# Shaping a minibinder for a YbaB/EbfC family protein

The target, a YbaB/EbfC family nucleoid-associated protein from Actinokineospora: MPGEDLTELRARNAAMKEQVDNLLDTFHRQTEALRDAQQEAAQVTATVTSTDGLVTATVDATGVLSALEISPSAFAKTTPEVLAREVLRLSRQGASKVRGQVSALMTPLTSGLPDLDDLFEDAPALKDLLPEIQVTAPVADDPLDDEDGAPDTWLRKRRS

The starting binder, 83 residues long: SSDIKESIKSLLRAISSALEEFKKNGNFSGLSEEAIAEIKQAIDEIREDLDSEEDVDYSEEISEAKKLVQKAIKLLIALFASS

The two are predicted to dock like this:
């Protein structure tokens, strides 16, 4: 048997092994980057304060309100109904900020995926496999939708 | 020959271990759990082929392992994004 058949087989096997070892290294690097991002995301918090400074809310990485500070003077300067609305608004604003900060941590992970696609010649686009990230447009704080629709009634109507 | 088998097995083990790690740390939908199960089944099939084969051509197993690397990374990113 010619030694050229054995030499060619050994060269092909060495090339295939190198390809697999490179895949393993790439997989380890990507999973380490993902672990690092996961750890960093778990520490994300957002602190938001009302315009009048009376309420400060802190939201944790899960989007849950983790701290709430209400100035003692708030109880003299506002009503329970307004205060409750502000707490709810700040909680939603804080959750939106947390989602934005976590999303920013994702950007380097998705930017690294083209290198992985170079290893897979016919790889499908990653967008097809990722859940659509819910980019919630900021809730426009427009409390006037009813009042804009009926401004002509306040001249005739008294609220009791 | 056996060097290639061990390299492929090491890659498959790394994929399986990462899926289990992130599964334990993440919140799942039922769809994500089904996707993990599909990848693990494909890993088991490749392992069975490797153990039963005596040839020197592993290009099909390597091609399947490449697809699994891509699927696993995409799934792990999706699990992180949904948590």
């Amino acid at each position: 048997m010619p030694g050229e058949d054995l030499t060619e087989l050994r060269a092909r096997n060495a090339a295939m092994k190198e390809q697999v070892d490179n895949l393993l290294d790439t997989f380890h690097r990507q999973t380490e980057a993902l672990r690092d991002a996961q750890q960093e995301a778990a520490q994300v918090t957002a602190t938001v304060t009302s315009t009048d400074g009376l309420v400060t809310a802190t939201v944790d990485a899960t989007g849950v309100l983790s701290a709430l500070e209400i100035s003692p003077s708030a109880f003299a300067k506002t009503t329970p109904e307004v205060l409750a609305r502000e707490v709810l608004r700040l909680s939603r604003q804080g959750a939106s900020k947390v989602r934005g900060q976590v999303s920013a941590l994702m950007t380097p992970l998705t930017s690294g995926l083209p290198d992985l696609d170079d290893l897979f010649e016919d790889a499908p686009a990653l967008k097809d496999l990722l859940p659509e990230i819910q980019v919630t447009a900021p809730v426009a704080d427009d409390p006037l939708d009813d009042e804009d629709g009926a401004p002509d009634t306040w001249l005739r109507k008294r609220r009791s | 020959s056996s060097d290639i088998k061990e390299s492929i097995k090491s890659l498959l083990r790394a994929i399986s271990s990462a899926l289990e790690e992130f599964k334990k740390n993440g919140n799942f939908s039922g769809l994500s759990e089904e996707a993990i199960a599909e990848i693990k089944q494909a890993i088991d099939e490749i392992r069975e082929d490797l153990d039963s084969e005596e040839d020197v051509d592993y290009s099909e197993e390597i091609s399947e392992a490449k697809k699994l690397v891509q699927k696993a990374i995409k799934l792990l990113i999706a699990l992180f994004a949904s948590s």

The site includes a long helical stretch of the target, where nonpolar M16, V20, L23, L24, F27 and L34 lie among charged residues such as K17, D21 and R35. A second region of helices and loops runs from about V102 to I133. The binder starts with helices 1 and 3 against the target.

All structures and binding effects described here are computed predictions, not laboratory measurements. Each trial makes substitutions in the template, the best design up to that point.

## Helices 1 and 3 along the target

Q: What happens with F to V at position 22, in binder helix 1, and I to H at position 62, in helix 3?

A: The predicted effect is strongly negative, and the template stays. Binder F22 rests against target L34 and R35, whereas the smaller valine finds no lasting partner. H62 keeps target M16 but loses V20, and the binder settles in a different position. Lost nonpolar contact is a plausible cause, though either substitution could be responsible.

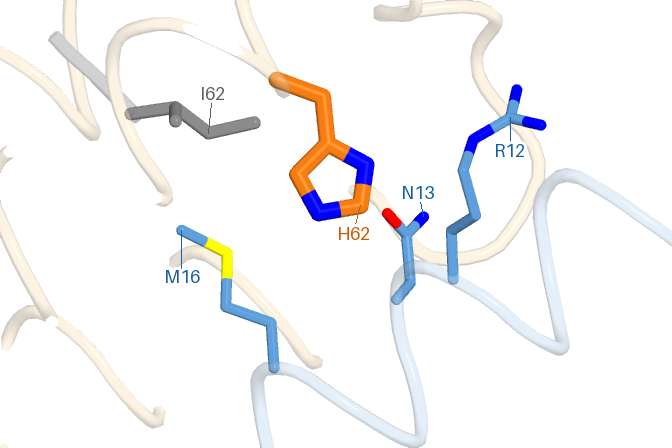
I to H at position 62 near target R12, N13 and M16, with the old binder overlaid on the new pose, the old side chain gray, the new one orange and target residues blue. Here and below, any dashes link polar atoms that lie close in one sampled model; the text counts only contacts that most of the models share.

Q: What about A to R at position 72 and A to V at position 81, both in helix 3?

A: This pair has a strongly negative predicted effect and is dropped. The alanines only graze target F27 and M106, respectively. R72 lies against F27 and hydrogen bonds to target T31, while V81 meets target S103 and M106. Elsewhere, binder F22, A78 and F80 lose target R35, L130 and A37, respectively. The larger side chains may disturb a close fit.

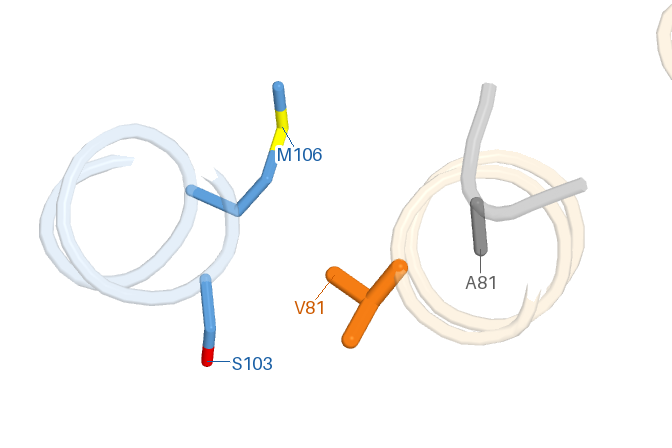
A to V at position 81, with target S103 and M106.

Q: How does the binder fare with I to M at position 15, in helix 1, and I to F at position 77, in helix 3?

A: The predicted effect is neutral, so the template stands. M15 touches target F27 as isoleucine does. F77 keeps target L113 and adds Q30, L34, M106 and L109. There appears to be room for a ring here, but the wider contact brings the pair no net benefit.

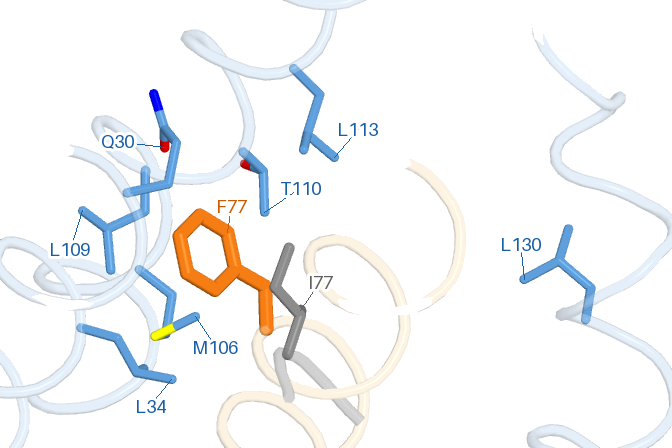
I to F at position 77, among target residues including Q30, L34, M106, L109 and L113.

Q: What follows from L to A at position 11, in helix 1, and I to L at position 62, in helix 3?

A: The predicted effect is negative by a large margin, and neither is kept. Binder L11 spans target V20, L23 and L24, while alanine reaches only L24. Binder D3 also loses target K17, and binder I8 loses V20. Since L62 retains target M16 and V20 and adds Q19, the likelier cause is poorer coverage of the hydrophobic patch by position 11.

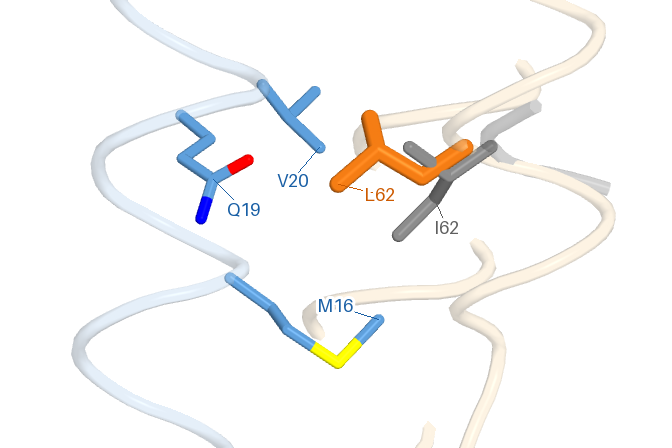
I to L at position 62, with target M16, Q19 and V20.

Q: What do D to G at position 3 and S to L at position 7 do in helix 1?

A: Their predicted effect is neutral, leaving the template as it is. Glycine gives up most of the aspartate's contact with target K17. L7 stays against target V20 and reaches K17, but cannot make serine's hydrogen bond to target D21. The gains and losses may cancel.

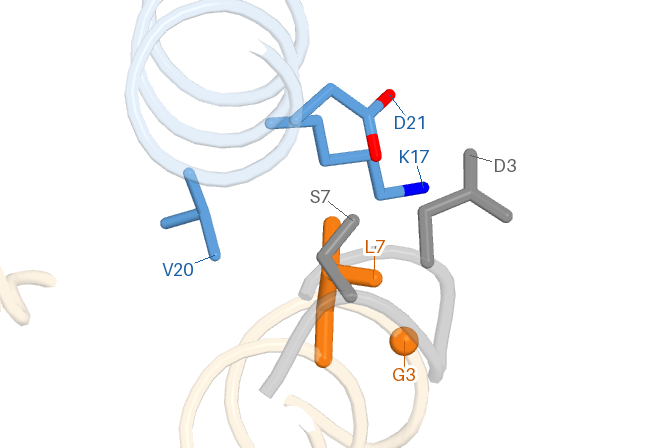
S to L at position 7 and D to G at position 3, with target K17, V20 and D21.

Q: And F to W at position 22, in helix 1, with I to L at position 77, in helix 3?

A: The prediction is essentially unchanged, and the pair is set aside. W22 holds target L34 and trades R35 for Q38. L77 adds target L109 and L130 to L113. Unlike valine, tryptophan preserves the L34 contact, suggesting that position 22 needs the reach of a large side chain.

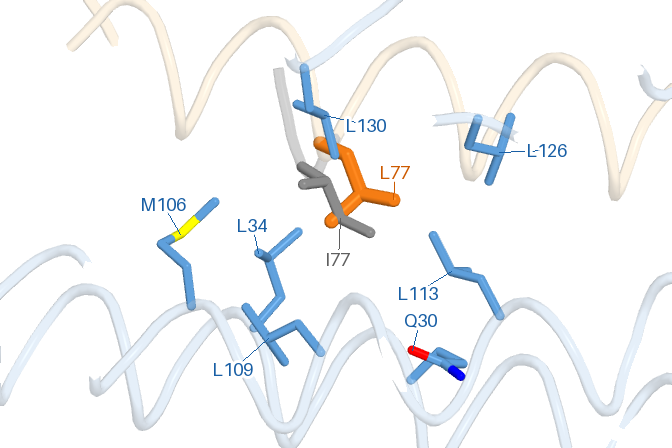
I to L at position 77, among target residues including L109, L113 and L130.

## Helix 3 and the target's second region

Q: What comes of I to T at position 62 and K to R at position 74, both in helix 3?

A: The predicted effect is neutral, and the template stays. T62 keeps target M16 but loses V20. Binder K74 has no consistent partner, whereas arginine lies along target L126 and L129. Either the V20 contact at position 62 is dispensable, or the arginine makes up for it.

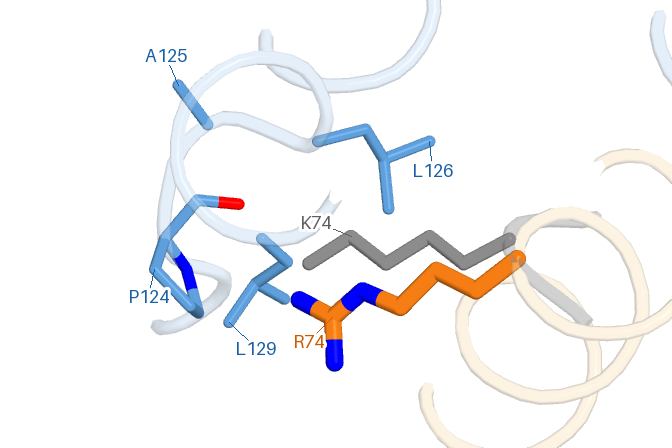
K to R at position 74, with target P124, A125, L126 and L129.

Q: What happens with I to V at position 4, in helix 1, and K to A at position 74, in helix 3?

A: The predicted effect is positive, and both enter the template. V4 keeps target N13 and K17 and adds M16, while A74 meets target F120. Binder helix 2 also engages: A35 touches target A125, and E38 touches target P124 and hydrogen bonds to the A125 backbone. Removing a long, charged lysine may let this region settle closer, although the trial does not separate the two substitutions.

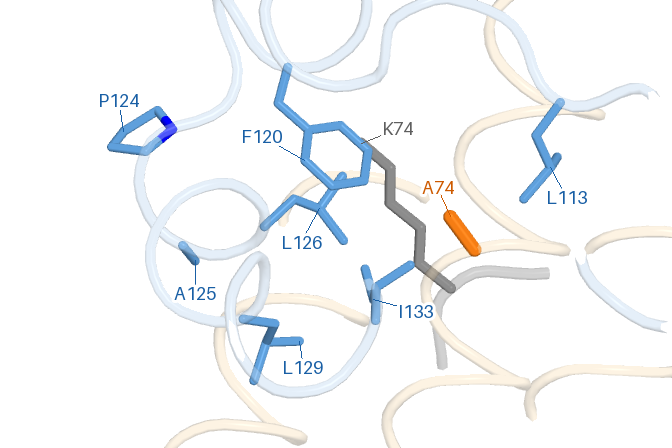
K to A at position 74, among target residues including F120, P124, A125 and L126.

## Around the target's long helical stretch

Q: What about L to Y at position 11, in helix 1, and V to Y at position 56, in a loop?

A: A strongly negative predicted effect rules this pair out. Y11 loses leucine's hold on target V20, L23 and L24. Binder V56 only brushes target N13 and M16, while Y56 makes a backbone hydrogen bond to N13. The binder moves, taking its V4 off the target and bringing its I36 and I39 against target F27. Tyrosine may be too bulky or polar for the patch that L11 fills.

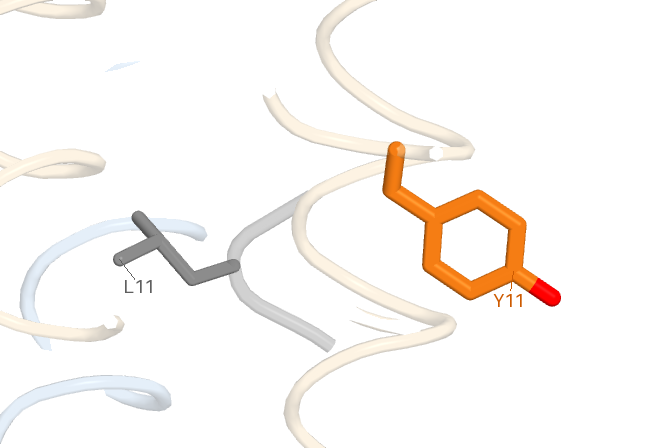
L to Y at position 11, with the old binder overlaid on the new pose and no target residue near enough to draw.

Q: How do I to L at position 8, in helix 1, and K to Y at position 66, in helix 3, fare?

A: They are neutral in predicted effect and are not carried forward. Position 8 still touches target V20, and position 66 still touches target L23. A tyrosine ring can presumably stand in for lysine's hydrocarbon stem.

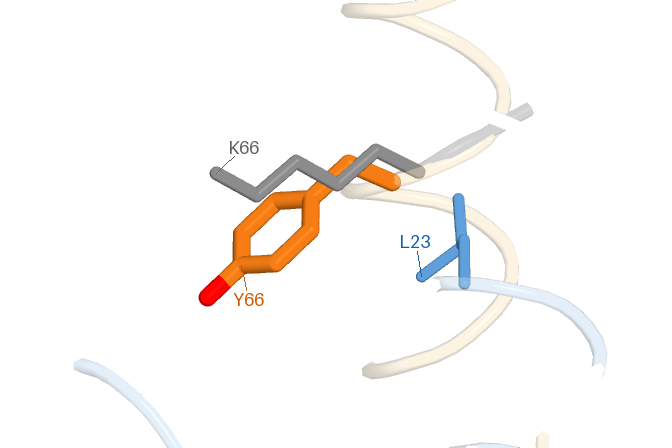
K to Y at position 66, with target L23.

Q: What results from L to E at position 31, in helix 2, and I to M at position 73, in helix 3?

A: The prediction hardly moves, so the template holds. Binder L31 makes no sustained contact, and glutamate only skims target A125, D128 and L129. M73 keeps target F27 and Q30 but loses L113, without evident cost to the pair.

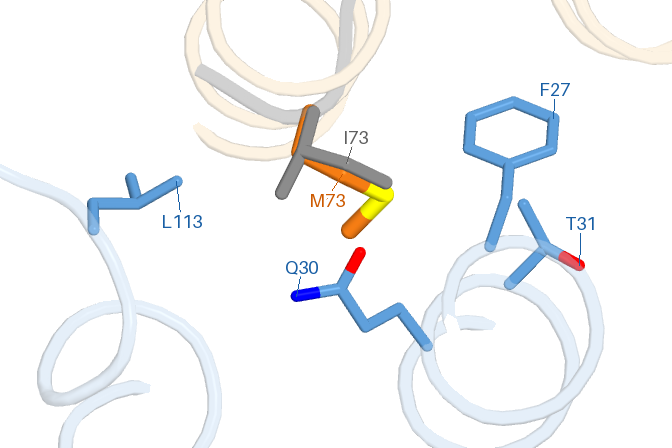
I to M at position 73, with target F27, Q30, T31 and L113.

Q: And S to H at position 1, at the binder's tip, with V to L at position 69, in helix 3?

A: The predicted effect is again neutral, and neither is adopted. Either residue at position 1 merely grazes target N13. L69 adds target L23 to valine's contact with F27, while binder A78 loses target L129.

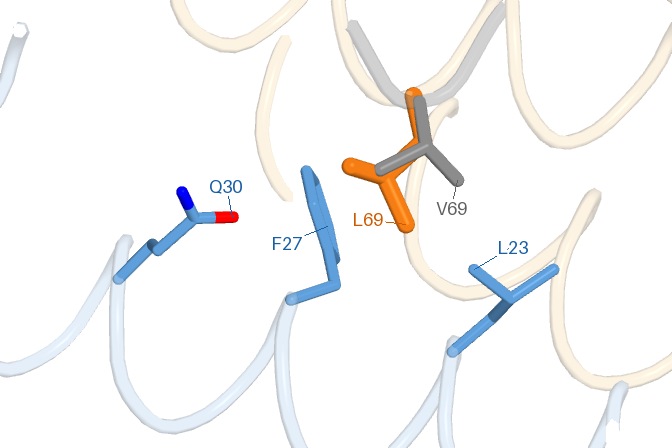
V to L at position 69, with target L23, F27 and Q30.

## Across both regions of the site

Q: What do E to W at position 21, in helix 1, and A to L at position 74, in helix 3, do?

A: Their predicted effect is negative, and the template stays. W21 lies against target R35 but gives up glutamate's salt bridge to it. L74 adds target L113, L116 and L119 to F120, while binder I39, K71 and I73 lose target L126, F120 and L113, respectively. The missing charge pair or this rearrangement may outweigh the new contacts. Size at position 74 is an incomplete explanation, since arginine is tolerated in place of lysine.

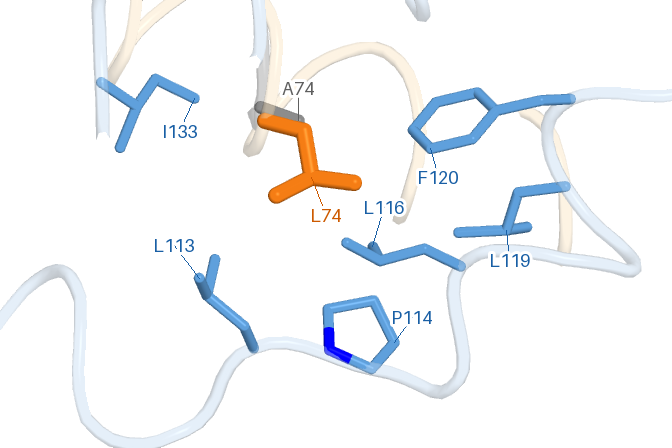
A to L at position 74, among target residues including L113, L116, L119 and F120.

Q: What comes of L to K at position 31 and S to F at position 32, both in helix 2?

A: The predicted effect is positive, and this design becomes the template. Neither old residue engages the target consistently. Both new ones lie against target L129, and K31 forms a salt bridge with target E132. Lysine suits an acidic neighbor in a way the earlier glutamate cannot, and phenylalanine offers L129 a nonpolar face. Either or both may account for the gain.

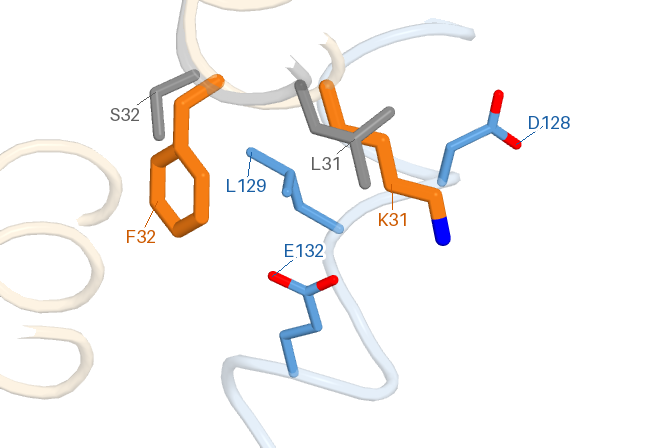
L to K at position 31 and S to F at position 32, with target D128, L129 and E132.

Q: What happens with A to W at position 14, in helix 1, and K to V at position 66, in helix 3?

A: The pair is dropped, with a strongly negative predicted effect. Binder A14 touches target F27, and tryptophan extends to L24 and H28 as well. V66 keeps target L23. However, binder L11, A35 and E38 lose target V20, L126 and A123, respectively. The large ring may wedge the surfaces apart, though valine, a poor helix former, could also contribute.

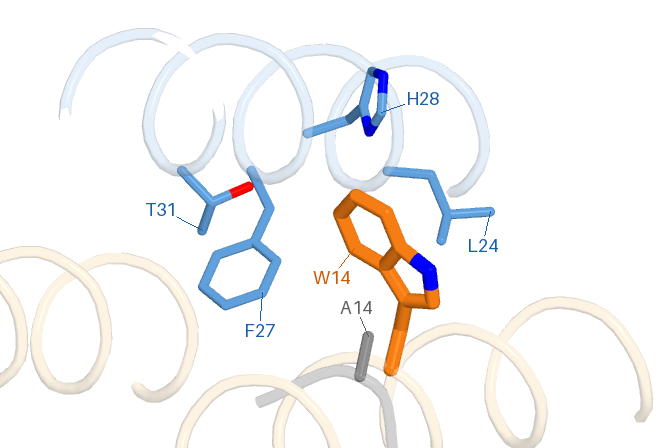
A to W at position 14, with target L24, F27, H28 and T31.

## The whole interface

The best design overall carries I to V at position 4, L to K at position 31, S to F at position 32 and K to A at position 74. It is predicted to bind better than the start, and its interface is modelled with confidence.

Its sequence: SSDVKESIKSLLRAISSALEEFKKNGNFSGKFEEAIAEIKQAIDEIREDLDSEEDVDYSEEISEAKKLVQKAIALLIALFASS

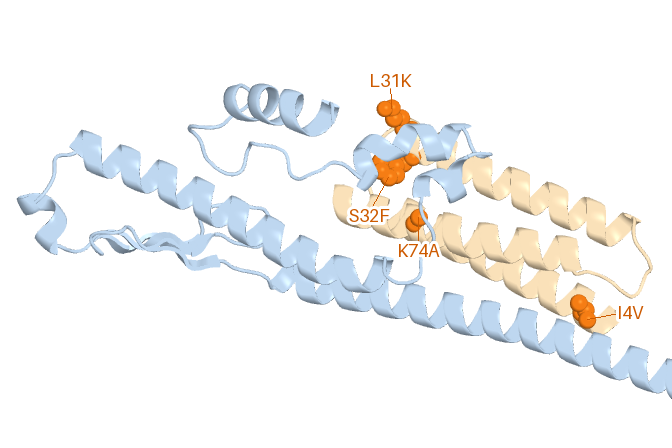
The whole complex, with the target pale blue, the binder pale orange and side chains that differ from the start as orange spheres.

The predictions favor a nonpolar binder face along the target's long helical stretch. Binder L11 covers target V20, L23 and L24; binder A14, I15, A18 and I73 surround target F27; and an aromatic residue at position 22 joins L76 and F80 against target L34. At the edge, an acidic residue at position 21 pairs with target R35.

Toward the second region, they favor alanine at position 74 beside target F120, introduced with valine at position 4, and a positive charge at 31 with an aromatic ring at 32, near target E132 and L129.

Because the substitutions come in pairs, the cautions are inferences. The predictions weigh against replacing L11 with something tiny or aromatic, shrinking F22, removing the charge at position 21, and enlarging the alanines at positions 14, 72, 74 and 81. They favor added contact only where it leaves the surrounding fit largely intact.